The binder covered a mostly helical surface of a DUF4760 domain-containing protein from Ornithinimicrobium. Basic and acidic side chains were scattered along much of this surface, and a hydrophobic patch lay toward one end. The binder, a 71-residue miniprotein, met it with its first two helices and the loop between them.

Target sequence: MVLGMLLTMEWIDGVLTFVNLGLAGLVGYVASGRRARQSEARAARSAAVTELRVALRALRDVARRWGRSPGVLDEDVRAAVTEWDQVLELHRHRLPHEMSAALRSVRSAAGEVFGISVLAYVLPQFEEAPLVERDETWQDLLVEYVGYVLAHLGRWGDGDHRAGSDVLDFDRWRQRRSAACGEAS

Starting binder sequence: DLEERKRRRIRRIFRIARRAMSRLPPADDESYEAIERIAARYIRRIADADDEDDMDRIQRELIEALEEVLR

A model of the two together, with the target as the first chain:
Amino acid sequence: MVLGMLLTMEWIDGVLTFVNLGLAGLVGYVASGRRARQSEARAARSAAVTELRVALRALRDVARRWGRSPGVLDEDVRAAVTEWDQVLELHRHRLPHEMSAALRSVRSAAGEVFGISVLAYVLPQFEEAPLVERDETWQDLLVEYVGYVLAHLGRWGDGDHRAGSDVLDFDRWRQRRSAACGEAS
Amino acid sequence: DLEERKRRRIRRIFRIARRAMSRLPPADDESYEAIERIAARYIRRIADADDEDDMDRIQRELIEALEEVLR
């Protein structure tokens, strides 16, 4: 509790910036819940899909290039995961339960693939810790899974209701993927 | 090196917690949040551990706490 209060005080200078960004995002969304309830819900879902996809594409880009491109720094990875986490928390209540679970699994998979410092809000003392030794297999699995989730988000956003309910979380997706690879061998 | 071993253990905790979450019905938001909270607590305990034996004990306690949520 005390540490959270201290962090809150340091957040005050940043809150004005965040409030301005929040206000900018809400400017085109002034309607009350009265007449525009249906249009409001549709707009909120469309915004959630758009923001989640932008954050996931950014995460996939840095995840793919990390350790393979000299322009990708560890801090770029941390920033992409942090942005992903913030966008996920903002929007996950607007999603089908299966989609929400899948998106949560991206967060925890990133923690395993890159290490603790990508989730610094959980353990601020590791904010400066280096990322873990790169494992190309896990890096590629994360990249592939994010692509899988992106496709389902896109289809769900376009009106394919099944895409929101038949999406698998990371571990179930890996199990299915592993079974398919074993059959192909 | 103890710091490197701590980082590896914390990575393992992410995997253990994620697999526990995968066993939950998707609609069970309370259990998901409980697992996240438990994982964060035990990651912090690993960060503060003194040696491998402490880390082994902490990991066993984590598994027990997660099994309680999953029952």

Nothing here was measured: the structures were predicted, and every effect on binding reflects how a structure prediction model judged the interface. Each candidate was built from the template, meaning the best design so far, and compared with it.

The first candidate carried E36D, in the binder's second helix, where E36 formed a salt bridge with the target's R107. Computed binding went down, and the model could not place the binder with confidence. Aspartate keeps the charge of glutamate but is a methylene shorter, so the loss of reach may have mattered. The starting design remained the template.

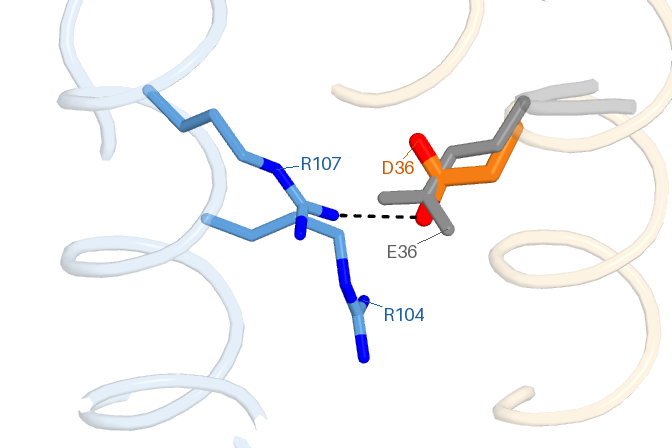
E36D is shown with target R104 and R107, with the old side chain in gray, the new one in orange and target residues in blue. These views use one predicted model apiece and draw its polar contacts as dashes; the text goes by what most predictions agree on, which may be fewer bonds.

The next candidate combined E4R+E33D. In the first helix, E4 had no lasting contact with the target, while E33, in the second, paired with the target's R92. This design was expected to be a much stronger binder. R4 also stayed clear of the target, but D33 kept the salt bridge to R92 and added one to R104. A carboxylate shared between neighboring arginines is a plausible source of the gain, although R4 could have acted through overall charge, and neither substitution was tried alone. Both were carried into the new template.

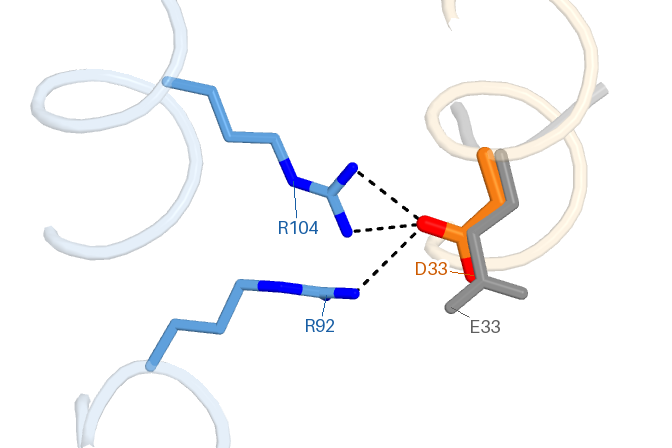
E33D is shown with target R92 and R104.

R18S changed a first-helix arginine that lay against the target's S108, A109, F170 and D171 and formed salt bridges with E112 and D171. The candidate was far less likely to bind, by the model, and no reliable arrangement of the complex emerged. Arginine offers a long aliphatic stem for packing and a charged tip for pairing with acids. Serine has neither, which probably explained the loss.

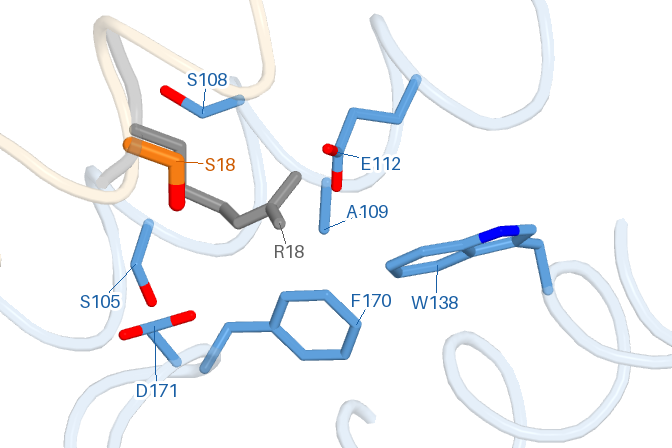
R18S is shown with target residues including S108, A109, E112, F170 and D171.

R7D reversed a charge near the start of the first helix, where R7 rested on the target's V132. Computed binding went up sharply, and the binder shifted its position. D7 sat against the target's I116 and hydrogen-bonded to its backbone. Elsewhere, the binder's R8 gained a salt bridge with E133, I10 reached L119, and R11 settled against G115. A short carboxylate is well suited to accepting a hydrogen bond from a backbone amide, and the benefit probably came from both that bond and the reseating of the helix. This candidate became the template, now carrying E4R+R7D+E33D.

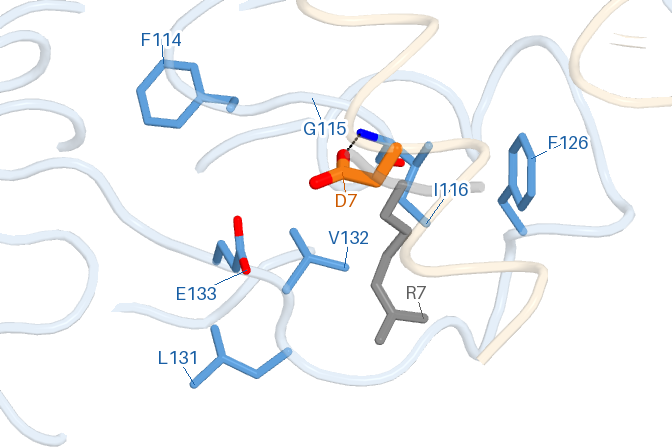
R7D is shown with target residues including G115, I116, V132 and E133.

M21Q replaced a first-helix methionine that only grazed the target's S108 with a polar residue of similar length. Computed binding was essentially unchanged, and the template was kept. Q21 grazed S108 in the same way. The binder's F14 gained contact with L119, R18 with S105, and R19 formed a salt bridge with D171, while R11 lost its hydrogen bond to the backbone of E112. These small rearrangements may have offset one another.

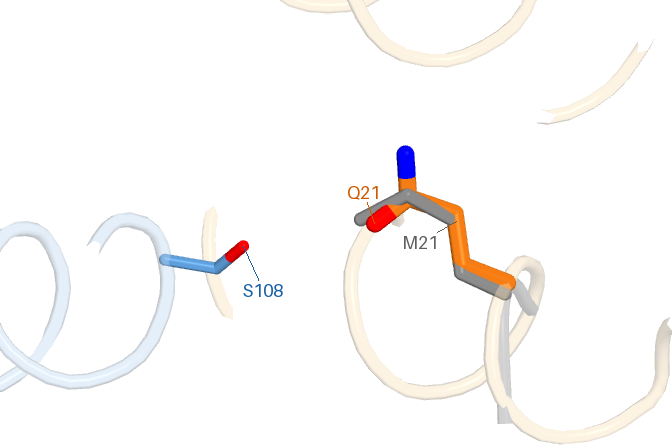
M21Q is shown with target S108.

A47L enlarged a second-helix alanine that sat against the target's F126. The candidate performed about as well as the template in silico and was not adopted. Despite its size, L47 made only glancing contact with F126. The binder's I10 lost its own contact with that ring, and D48 lost a hydrogen bond to the target's Q125. The extra hydrophobic bulk apparently disturbed its neighbors without adding useful packing.

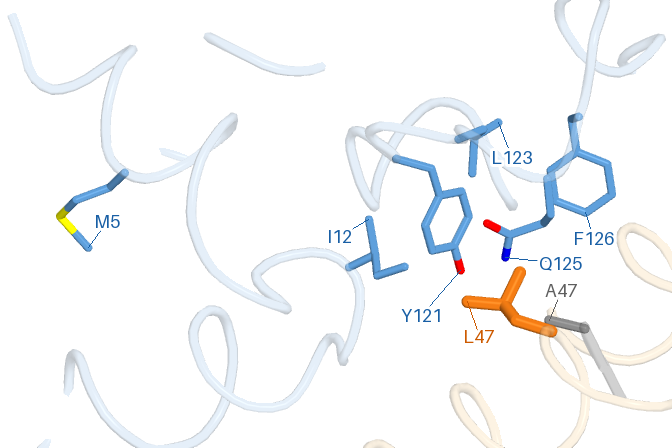
A47L is shown with target residues including L123, Q125 and F126.

M21Q+A47L then joined those two substitutions, replacing both the methionine near the target's S108 and the alanine on F126. The pair was expected to give a weaker binder. Q21 still only brushed S108, and L47 now packed against L123 and F126, but the contacts from I10 to F126 and from D48 to Q125 were again missing. Since A47L alone had lost these too, the contacts did not explain the decline. Substitutions that were neutral separately were not neutral together.

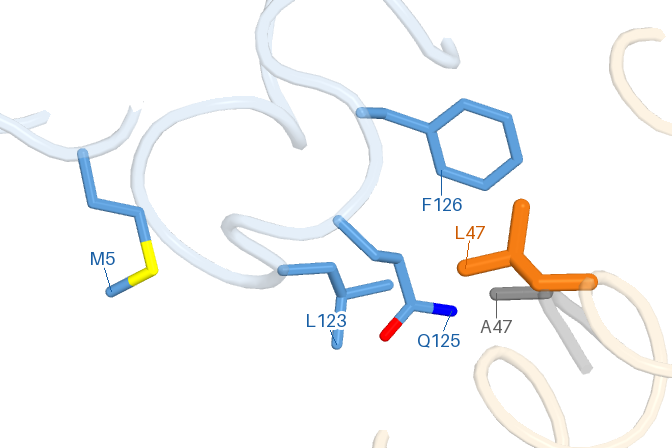
A47L, from the paired candidate, is shown with target M5, L123, Q125 and F126.

E36D+R45T made two changes in the second helix. In this template, E36 formed salt bridges with the target's R104 and R107 and lay near the like-charged E89, while R45 had no consistent partner. The candidate underperformed in silico. D36 kept its salt bridges, T45 stayed off the target, and the binder's F14 gained contact with L119, so no missing contact accounted for the result. Aspartate may have made those bridges with poorer geometry, or the beta-branched threonine may have weakened the helix.

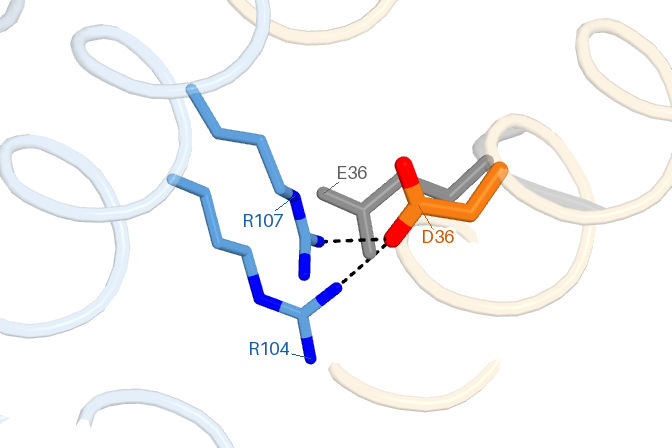
E36D, from the candidate that also carried R45T, is shown with target R104 and R107.

R11F+R18F put aromatic rings in place of two first-helix arginines. R11 hydrogen-bonded to the backbone of the target's E112, V113 and E133 and lay against E112 and G115. R18 held its salt bridges to E112 and D171, with the target's R174 nearby. Computed binding went down steeply, and the model found no dependable placement. A phenyl ring can neither donate those hydrogen bonds nor pair with an acid, so either substitution could have been costly.

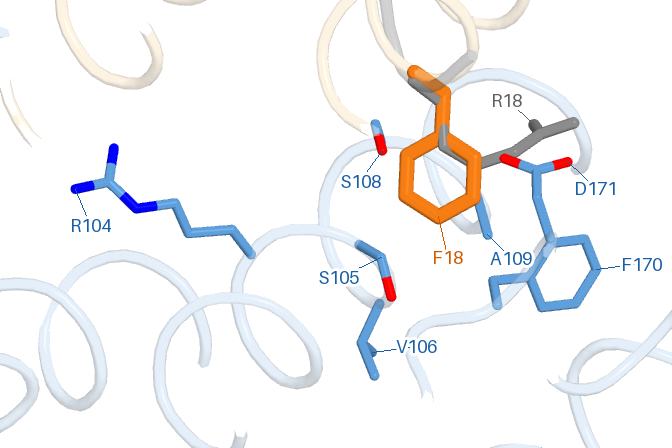
R18F is shown with target residues including S108, A109, F170 and D171, with the variant laid onto the template's pose.

R19Q removed a first-helix positive charge that sat close to the target's R174. By the model, the candidate was about as likely to bind as the template, which stayed in place. Q19 lightly touched D171, and the binder's F14 gained contact with L119. Relieving a repulsion might have been expected to help, but flexible arginines can often turn apart, so this one probably cost little.

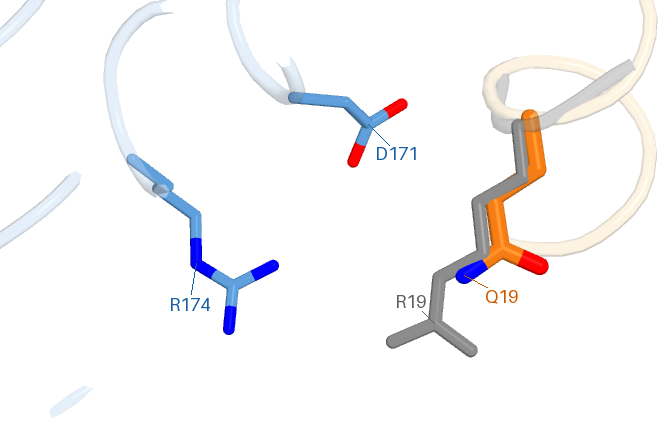
R19Q is shown with target D171 and R174.

S22L+L24N altered the end of the first helix and the following loop. S22 hydrogen-bonded to the target's D169, lay against D171, and made a backbone hydrogen bond with R172, while L24 only skimmed R172. This design was expected to be a far weaker binder, and its position on the target was uncertain. Leucine lacks the serine hydroxyl and needs more room, making S22L the likelier cause, though the asparagine could also have contributed.

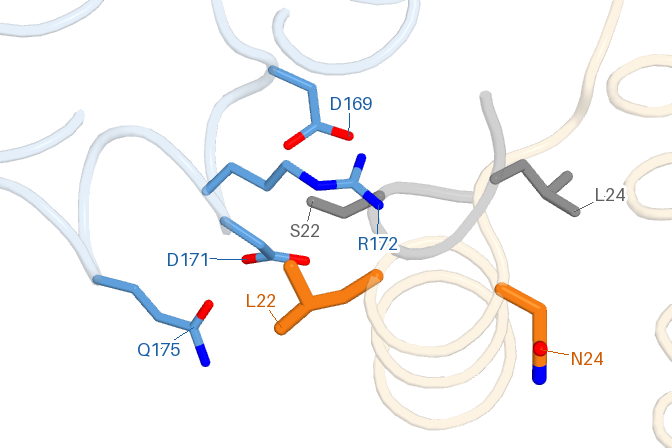
S22L+L24N is shown with target D169, D171, R172 and Q175.

L24I swapped that loop leucine, with its faint contact to the target's R172, for its isomer. Computed binding held about level, and the template was retained. I24 had no persistent contact with the target, which suggested that the touch on R172 contributed little.

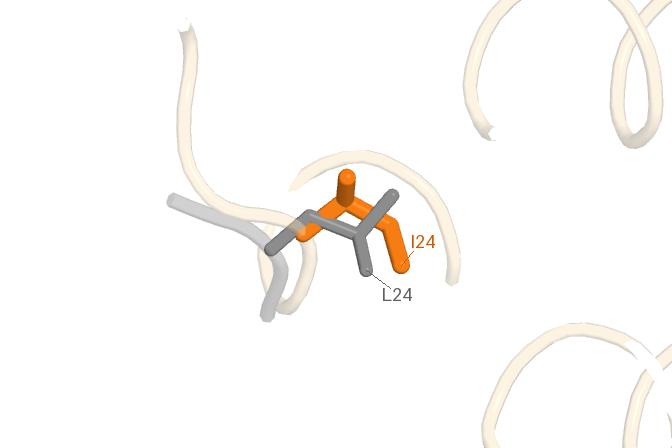
L24I is shown with no target residue close enough to be drawn.

M21V+E36L changed the methionine beside the target's S108 and the glutamate that bridged R104 and R107. The candidate underperformed badly in silico, and the model did not settle on a binding position. Leucine left those arginines without the carboxylate at position 36, a plausible cause of the loss. Valine is a relatively poor helix former, however, and its share could not be separated.

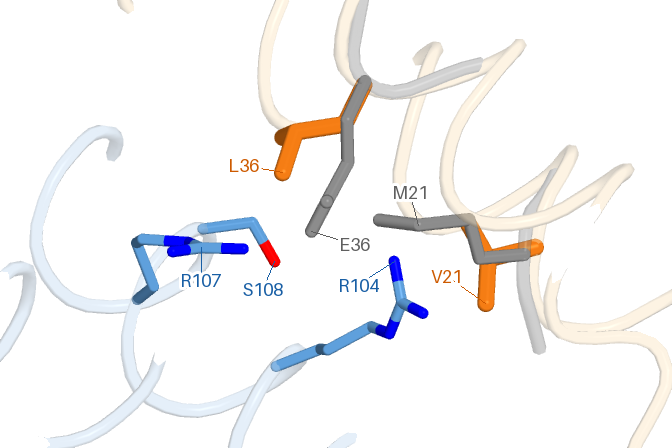
M21V+E36L is shown with target R104, R107 and S108, with the variant laid onto the template's pose.

S22D+Y32D introduced two acids. Binder S22 was hydrogen-bonded to the target's D169 and R172, and Y32, in the second helix, lay across A101 and R104. The design was much less likely to bind, by the model, and no trustworthy complex was obtained. D22 would have brought negative charge up to D169 and D171, while D32 would have given up the broad packing surface of a ring. Either or both could have been responsible.

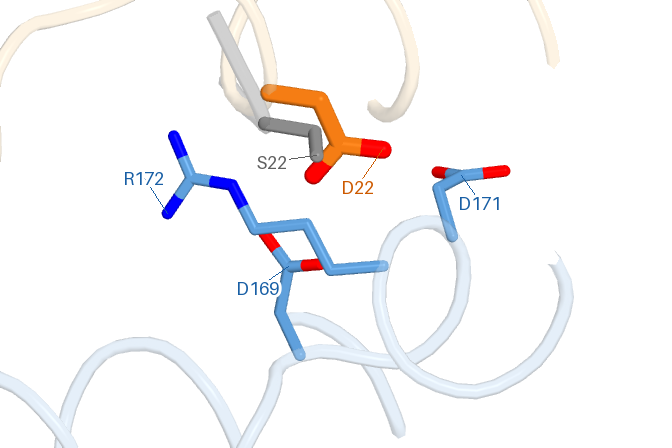
S22D is shown with target D169, D171 and R172, with the variant laid onto the template's pose.

R18Y placed a tyrosine where the arginine packed along the target's S108, A109 and F170 and paired with E112 and D171. Computed binding went down by a large margin, with the binder's placement left unresolved. Tyrosine is large and can hydrogen-bond, yet it fared poorly, as serine had. The site therefore seemed to need the charge and flexible reach of arginine, beyond bulk or polarity alone.

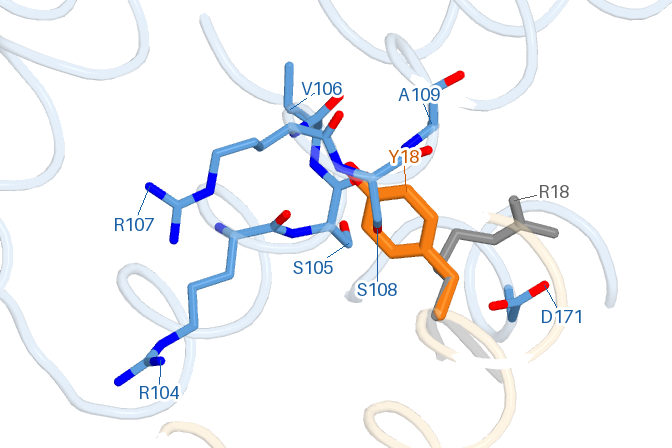
R18Y is shown with target residues including S105, S108, A109 and D171, with the variant laid onto the template's pose.

R15E+R18L changed the first-helix arginines that both formed salt bridges with the target's E112, R18 also pairing with D171. The result was expected to be a much weaker binder, and the model could not dock it convincingly. E15 would have faced E112 with a like charge, and L18 could offer only packing. The result matched the other losses of R18, so the separate cost of R15E remained unknown.

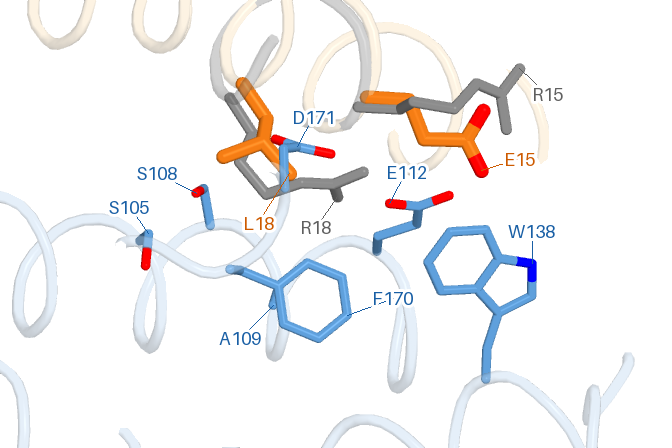
R15E+R18L is shown with target residues including S108, E112, F170 and D171, with the variant laid onto the template's pose.

The best design overall was the template carrying E4R+R7D+E33D. It far outperformed the starting design in silico, and its interface was predicted with confidence.

Final binder sequence: DLERRKDRRIRRIFRIARRAMSRLPPADDESYDAIERIAARYIRRIADADDEDDMDRIQRELIEALEEVLR

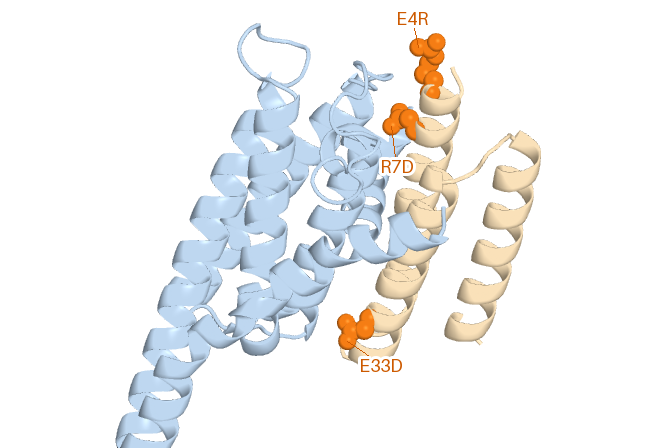
The final complex is shown with the target in pale blue, the binder in pale orange and the side chains that differ from the start as orange spheres.

Taken together, the predictions favored a binder that matched this target's charges region by region. On the first helix, they favored arginine at 18, reaching the target's E112 and D171, and a short aspartate at 7, bonding to the backbone of I116. They also supported keeping R11 for backbone hydrogen bonds, R15 for pairing with E112, and a small hydroxyl side chain at 22 beside D169, although these were changed only in pairs. On the second helix, they favored acids facing the target's R92, R104 and R107, with glutamate at 36 and, less certainly, aspartate at 33.

The modelled packing came from the binder's I10 and A47 at the hydrophobic patch around F126, F14 against G111 and E112, and Y32 across A101 and R104. Positions 19, 21, 24 and 47 each tolerated the single substitution tried, without a predicted gain. The predictions argued against replacing R18, shortening or neutralizing E36, putting bulk or negative charge at 22, and assuming that individually harmless substitutions could be combined freely.